Tuning a minibinder against the sulfurtransferase SufU

The surface this binder covers lies mostly along the N-terminal helical stretch of SufU, a zinc-dependent sulfurtransferase from Cyanobacteriota. Hydrophobic side chains mingle with polar ones there, next to a patch of leucine, valine, arginine and lysine from later in the chain.

The target sequence: MPLDNLRTLYQQVILERYKKPRHRGITEPVHRHQRGHNPSCGDTIDLTVQLNEAGDSIEDVKFEGEGCAIAMSSADLMADAARGKTISEALEMVQQFQKMMKGEAEFPKEQRKLNVMQGVAQFPVRIKCATLTWHTLRAALEQTESEFISNEETS

The starting binder, a helical protein of 73 residues: PSREEMYALIVRKMYEILEDFYGDRADAAFRSPEFAAALRRFKRRVEGLDDNDPAFKAAFNDFIREVYRIVLQ

A model of the two together, with the target as the first chain:
């Protein structure tokens, strides 16, 4: 089907986000900090989150780290999508992304930028790259401060 | 679906993806004479080719890269 050929377009977008991330850095202030690590390929993410005054919504997300194009672009896309969401909505997005990596879901129109990553589901060894930042976000949002996680457990 | 319906579907899907990421730059690119010319070249290259033909896939990938360049210029 011709739409399978759009994979090249998705790859161009992923590569551009890898080369020119929008959300690399550290939030000011930092309300949550979480490190994530993918021992299979060595990807690392340092995630910082700024919450609103009430502590129930995300004002900003930024990341530092190093890794493959899929891990870094997933972090940038996740940071973009999570800004402005409640913690509950962001945790639902984590679950939705994990379902997409299993081939069981896709994001609705309002969040369809994230669907650029759906082709990764066809490459099991790359799924951990794409999900690392999402596991890291969940850990940051569900924890008290200063926890670190490893992506040894796949979703 | 006719060949023209297939081209329209391709263009619509490319536009949706690129507009989501690049906004007004995608709008400008898809209205440009450069895009119109790129689409005409793609149609000529794939005239008579089945959409599973490796030559079709090669032409489509070249079309995608050309459109992407127009969006980012």

The binder meets the target mainly through its first and fourth helices. Each step makes one substitution in the parent, the best design so far, and compares the two. All structures, and all verdicts on whether binding rises, falls or holds steady, come from computation rather than measurement.

What happens with Met14Phe, in the binder's first helix? Prediction: the variant ranks worse. Methionine rests against target Leu9, and phenylalanine keeps that contact while also reaching target Leu6. The added contact brings no benefit, perhaps because a rigid ring fits less comfortably than a flexible chain.

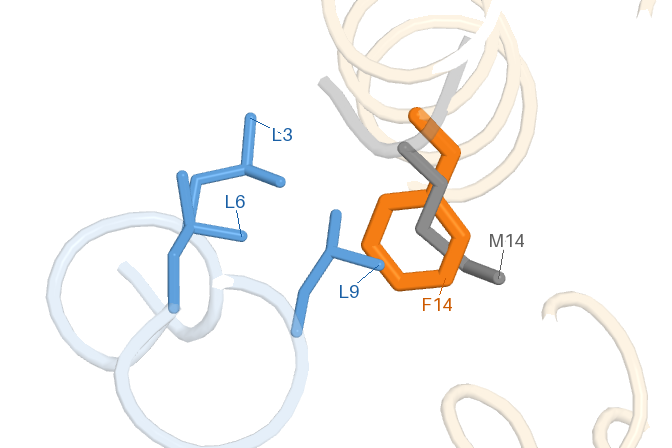
Met14Phe near target Leu3, Leu6 and Leu9, with the old side chain in gray, the new one in orange and target residues in blue. Throughout, dashed lines are the polar contacts of just the one model drawn; only those that persist from model to model count as bonds in the text.

How does Tyr68Arg fare in the fourth helix? Prediction: it is far inferior by the score. Tyrosine lies against target Gln12 and hydrogen-bonds to its backbone. Arginine loses that bond, but touches target Leu9 and Gln12 and forms a salt bridge with target Glu16, which binder Tyr22 now also leans on. The cost of confining a long, charged side chain may outweigh these gains.

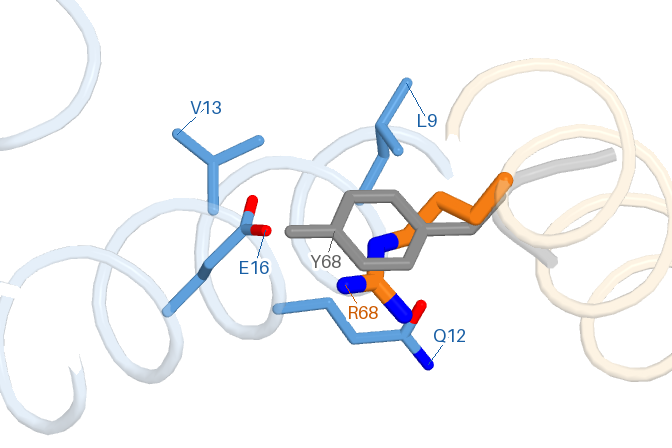
Tyr68Arg with target Leu9, Gln12, Val13 and Glu16.

What about Phe21Leu, in the first helix? Prediction: it ranks far worse. Phenylalanine nestles among target Val13, Leu77, Lys113 and Val116, linking separate parts of the target chain. With leucine, the binder cannot be placed reliably. Leucine is hydrophobic too, so the ring's size and flat shape probably matter.

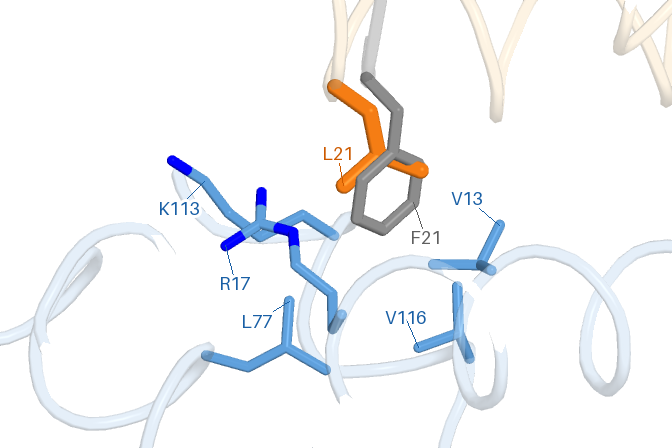
Phe21Leu with target Val13, Arg17, Leu77, Lys113 and Val116.

Next door, what does Asp20Asn do? Prediction: affinity is far lower. Aspartate sits against target Arg112 and forms a salt bridge with it, and there is a backbone hydrogen bond with target Lys113. Asparagine has a similar shape but no charge, and the modelled complex becomes uncertain. This suggests that the charge helps locate the binder on this basic patch.

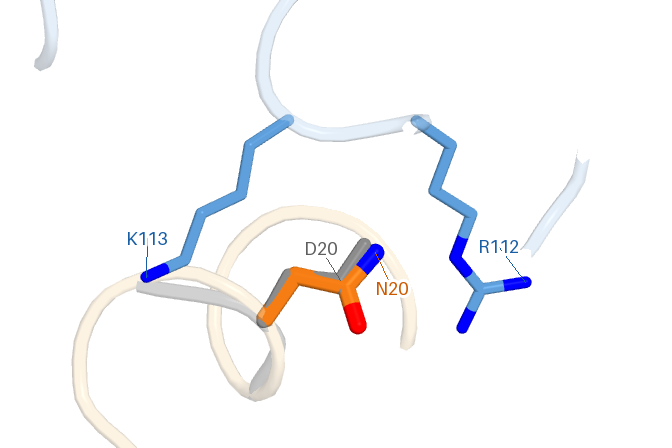
Asp20Asn, laid onto the parent's pose, with target Arg112 and Lys113.

Where does Tyr68Pro rank? Prediction: worse than the parent. Proline touches target Leu9 but gives up both the packing and the hydrogen bond at target Gln12, and binder Asn61 stops packing against target Thr8. Lacking a backbone amide hydrogen, proline may also distort the helix.

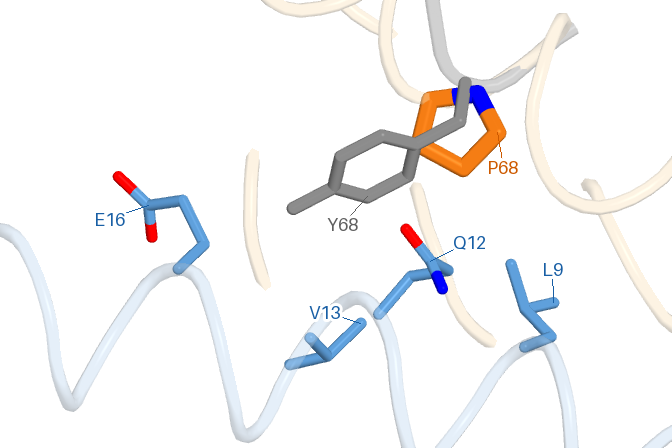
Tyr68Pro with target Leu9, Gln12, Val13 and Glu16.

What comes of Arg65Tyr, a turn earlier in the fourth helix? Prediction: the variant is superior by the score, and becomes the parent. Arginine only grazes target Thr8, whereas tyrosine lies against both Thr8 and Gln12. Target Asn5 also gains a hydrogen bond with binder Asn61 and a backbone hydrogen bond with binder Lys57. The broad ring plausibly seats this helix more snugly.

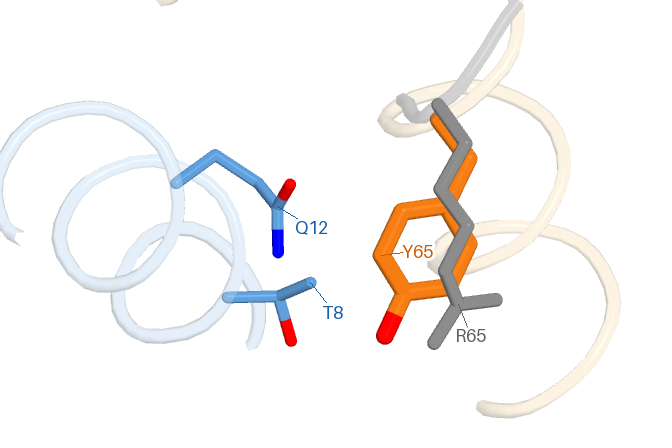
Arg65Tyr with target Thr8 and Gln12.

How does Lys57Gln, in the same helix, compare? Prediction: it ranks worse. In place of the backbone hydrogen bond with target Asn5, glutamine makes a hydrogen bond of its own and packs against that residue. Meanwhile binder Asp51, Phe56 and Phe60 all lose touch with target Pro2. The local gain may come with a less favorable seating of the target's N-terminus.

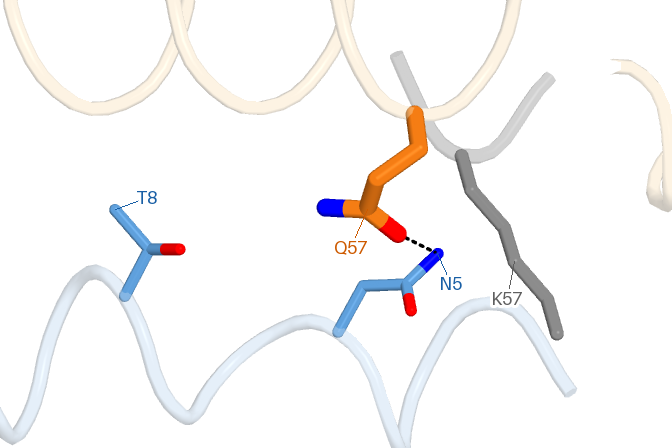
Lys57Gln with target Asn5 and Thr8.

What is the effect of Leu9Arg in the binder's first helix? Prediction: affinity is lower. The leucine meets target Leu3, while arginine finds no lasting partner, and the bonds from binder Lys57 and Asn61 to target Asn5 disappear. A charged group is probably a poor match for this greasy spot.

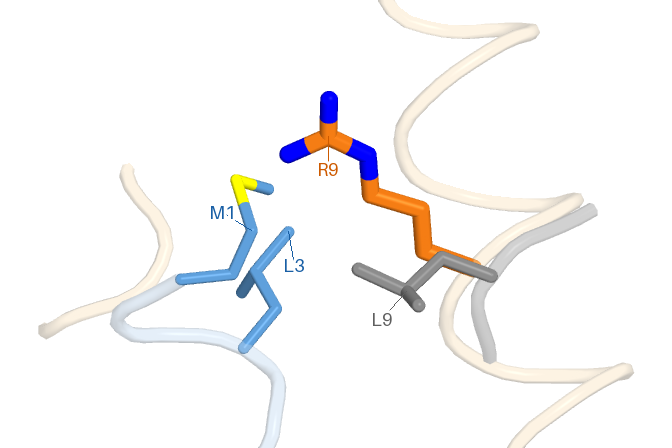
Leu9Arg with target Met1 and Leu3.

And Met14Pro? Prediction: it is far inferior by the score. Proline touches target Leu6 instead of Leu9, and binder Met6, Asp51 and Phe56 all come away from target Pro2. A proline in mid-helix is likely to bend it, which could explain losses so far from the substitution.

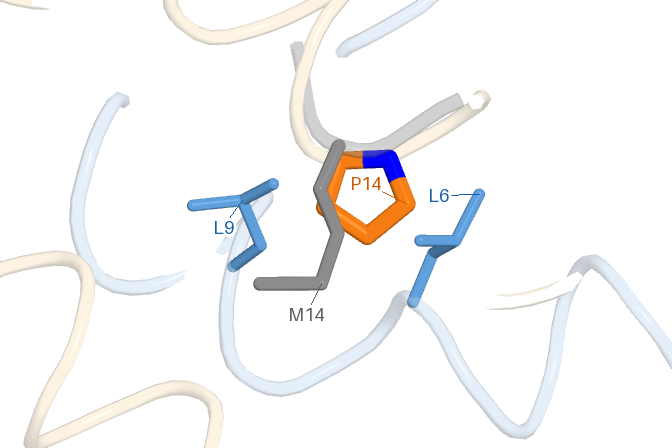
Met14Pro with target Leu6 and Leu9.

How does the design respond to Tyr22His in the first helix? Prediction: it ranks worse. Both side chains hydrogen-bond to target Glu16, and binder Tyr68 even gains contacts with target Val13 and Glu16. However, binder Lys57, Asn61 and Ile64 all lose their links to target Asn5. The shorter histidine may keep its bond only by shifting the binder.

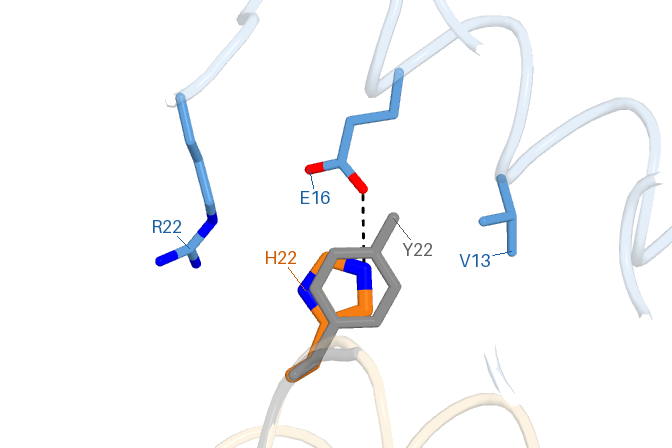
Tyr22His with target Val13, Glu16 and Arg22.

What does Asp20Glu bring? Prediction: the variant is inferior by the score. Glutamate still touches target Lys113, but the backbone hydrogen bond there is gone, as are the packing and salt bridge with target Arg112. Taken with the asparagine result, this implies that the site needs both a negative charge and aspartate's short reach.

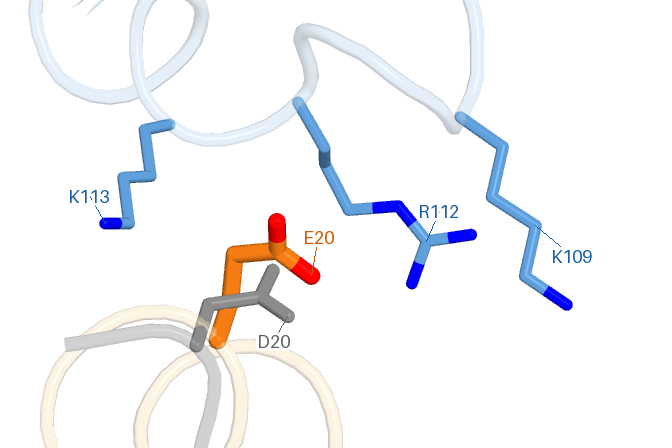
Asp20Glu with target Lys109, Arg112 and Lys113.

Does Phe56Ile, in the fourth helix, make a difference? Prediction: affinity is essentially unchanged, and the parent stays. Phenylalanine touches target Pro2, while isoleucine has no consistent contact. Binder Asp51 and Phe60 also leave Pro2, and binder Lys57 loses its bond with target Asn5. These contacts appear dispensable here, so their loss cannot be assumed to explain other declines by itself.

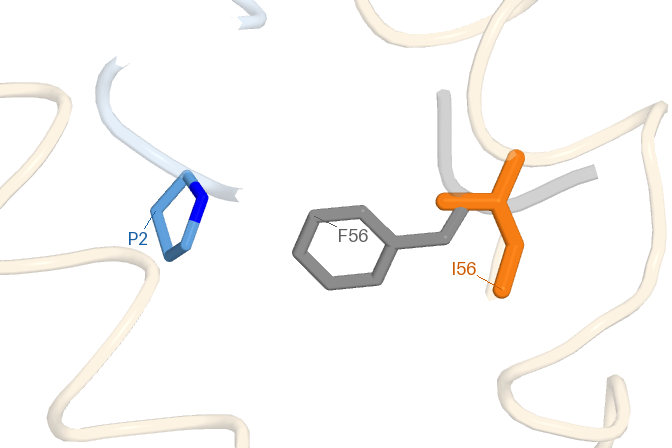
Phe56Ile with target Pro2.

How does Tyr68Leu turn out? Prediction: it ranks better and is carried forward. In this parent, tyrosine touches target Leu9 and Gln12 and bonds to the Gln12 backbone. Leucine keeps only the packing against Gln12, but binder Leu72 now reaches target Glu16. A smaller nonpolar side chain may let the end of the helix settle closer, repaying the lost hydrogen bond.

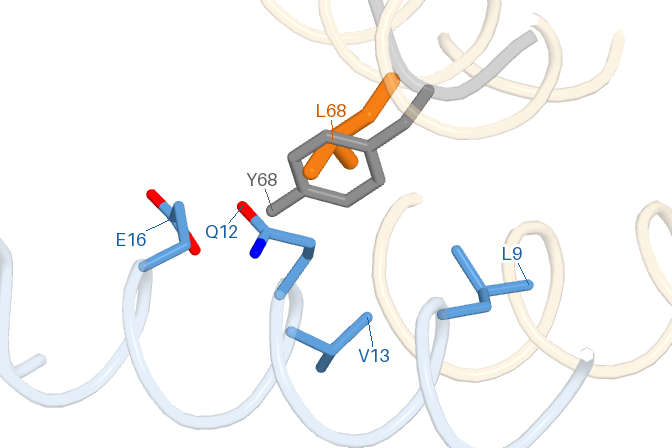
Tyr68Leu with target Leu9, Gln12, Val13 and Glu16.

What follows from Leu68Val? Prediction: affinity is higher, making this the new parent. Both residues rest against target Gln12, so the contacts do not explain the gain. Across the variants tried here, the position seems to prefer a compact hydrophobic side chain that, unlike proline, preserves the helix's backbone hydrogen bonds.

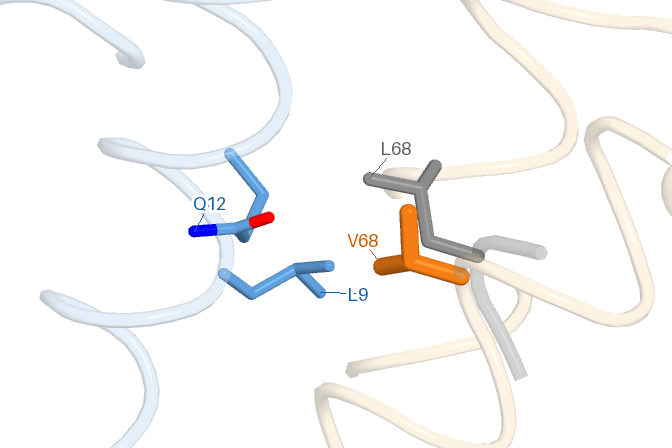
Leu68Val with target Leu9 and Gln12.

What happens with Asn61Glu, in the fourth helix? Prediction: it is inferior by the score. Asparagine hydrogen-bonds to target Asn5 and Thr8 and packs against Thr8. Glutamate retains only the packing. Binder Lys57 and Ile64 also lose target Asn5, and binder Phe56 loses target Pro2. The longer side chain probably overshoots its hydrogen-bonding partners.

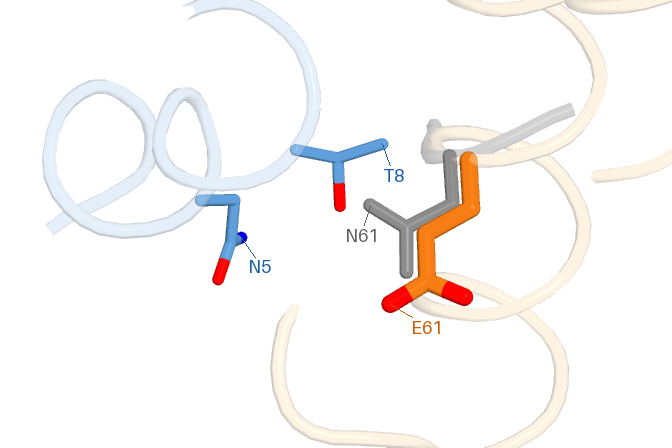
Asn61Glu with target Asn5 and Thr8.

Back in the first helix, how does Leu18Tyr do? Prediction: it ranks far worse. Leucine joins binder Met14, Ile17 and Ile64 around target Leu9. With tyrosine, no trustworthy arrangement of the complex emerges. A larger ring with a polar tip may not fit this hydrophobic cluster.

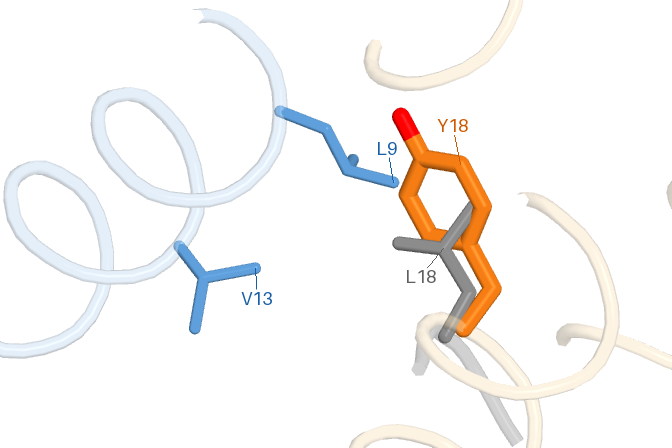
Leu18Tyr with target Leu9 and Val13.

What about Lys13Val, in the same helix? Prediction: affinity is far lower. Lysine lies against target Leu3 and Leu6, presumably through the hydrocarbon part of its chain. Valine touches the same residues, so the contacts leave the drop unexplained. Its shorter reach, missing charge or weaker preference for helices could each contribute.

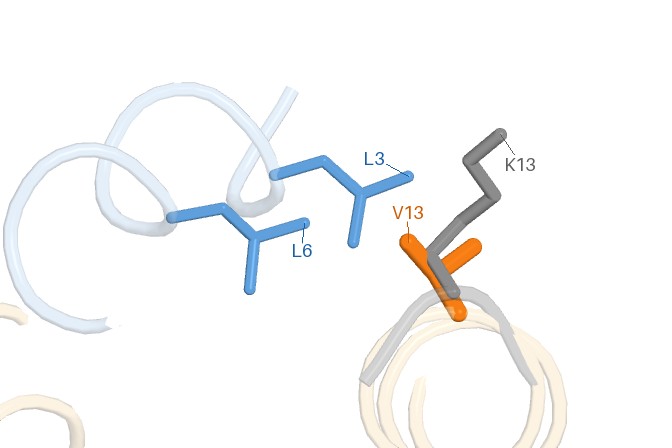
Lys13Val with target Leu3 and Leu6.

How does Asn61Asp compare? Prediction: it ranks about level with the parent, which is kept. Aspartate preserves the packing and hydrogen bond with target Thr8, although its position, like binder Lys57 and Ile64, loses contact with target Asn5. Since glutamate carries the same charge and ranks worse, length and the Thr8 bond seem to matter more than charge or the Asn5 bond.

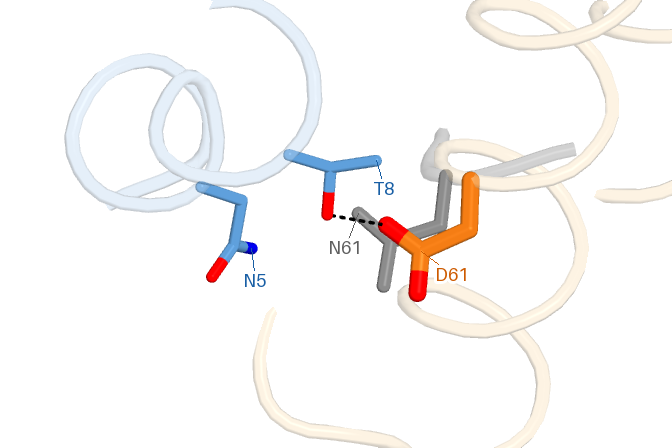
Asn61Asp with target Asn5 and Thr8.

What does Phe60Ile do in the fourth helix? Prediction: the variant is inferior by the score. Phenylalanine spans target Pro2 and Asn5, while isoleucine reaches only Asn5. Binder Ile64 shifts from target Asn5 to Leu6, and binder Lys57 and Asn61 lose their bonds with Asn5. The ring may fill space that keeps the helix well seated.

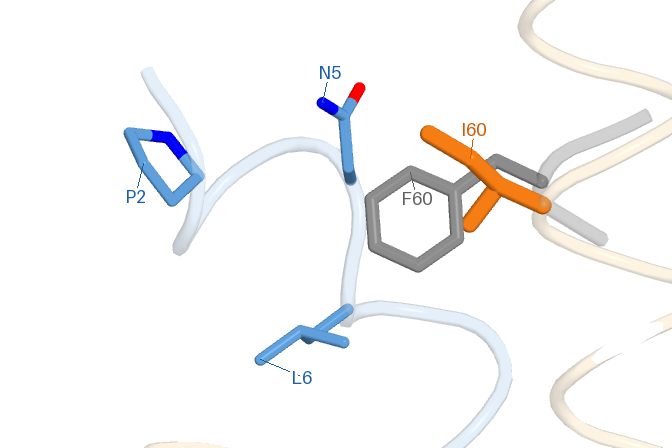
Phe60Ile with target Pro2, Asn5 and Leu6.

The best design overall carries Arg65Tyr and Tyr68Val, the latter reached by way of leucine. It ranks far better than the start, and its interface is predicted with confidence.

Its sequence: PSREEMYALIVRKMYEILEDFYGDRADAAFRSPEFAAALRRFKRRVEGLDDNDPAFKAAFNDFIYEVVRIVLQ

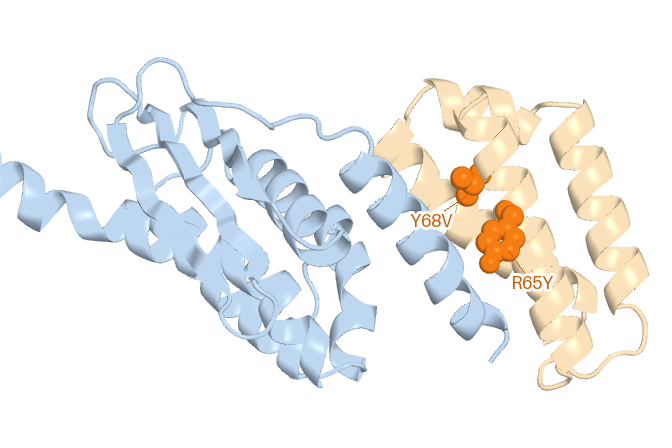
The final complex, with the target in pale blue, the binder in pale orange and the side chains that differ from the start as orange spheres.

For this target, the predictions favor a first helix with aromatic Phe21 among target Val13, Leu77, Lys113 and Val116, short, acidic Asp20 against target Arg112, and Tyr22 reaching target Glu16. They favor aliphatic Met14 and Leu18 around target Leu9, and binder Leu9 and long-chained Lys13 over target Leu3.

On the fourth helix, they favor a ring at binder position 60, lysine at 57, a short hydrogen-bonding residue at 61 for target Thr8, tyrosine at 65 across target Thr8 and Gln12, and a compact hydrophobic residue at 68. Position 56 tolerates isoleucine. They disfavor proline within these helices, arginine at binder positions 9 and 68, aromatic bulk at 14 and 18, smaller residues at 13, 21, 22 and 60, loss of charge at 20, and extra length at 20 or 61.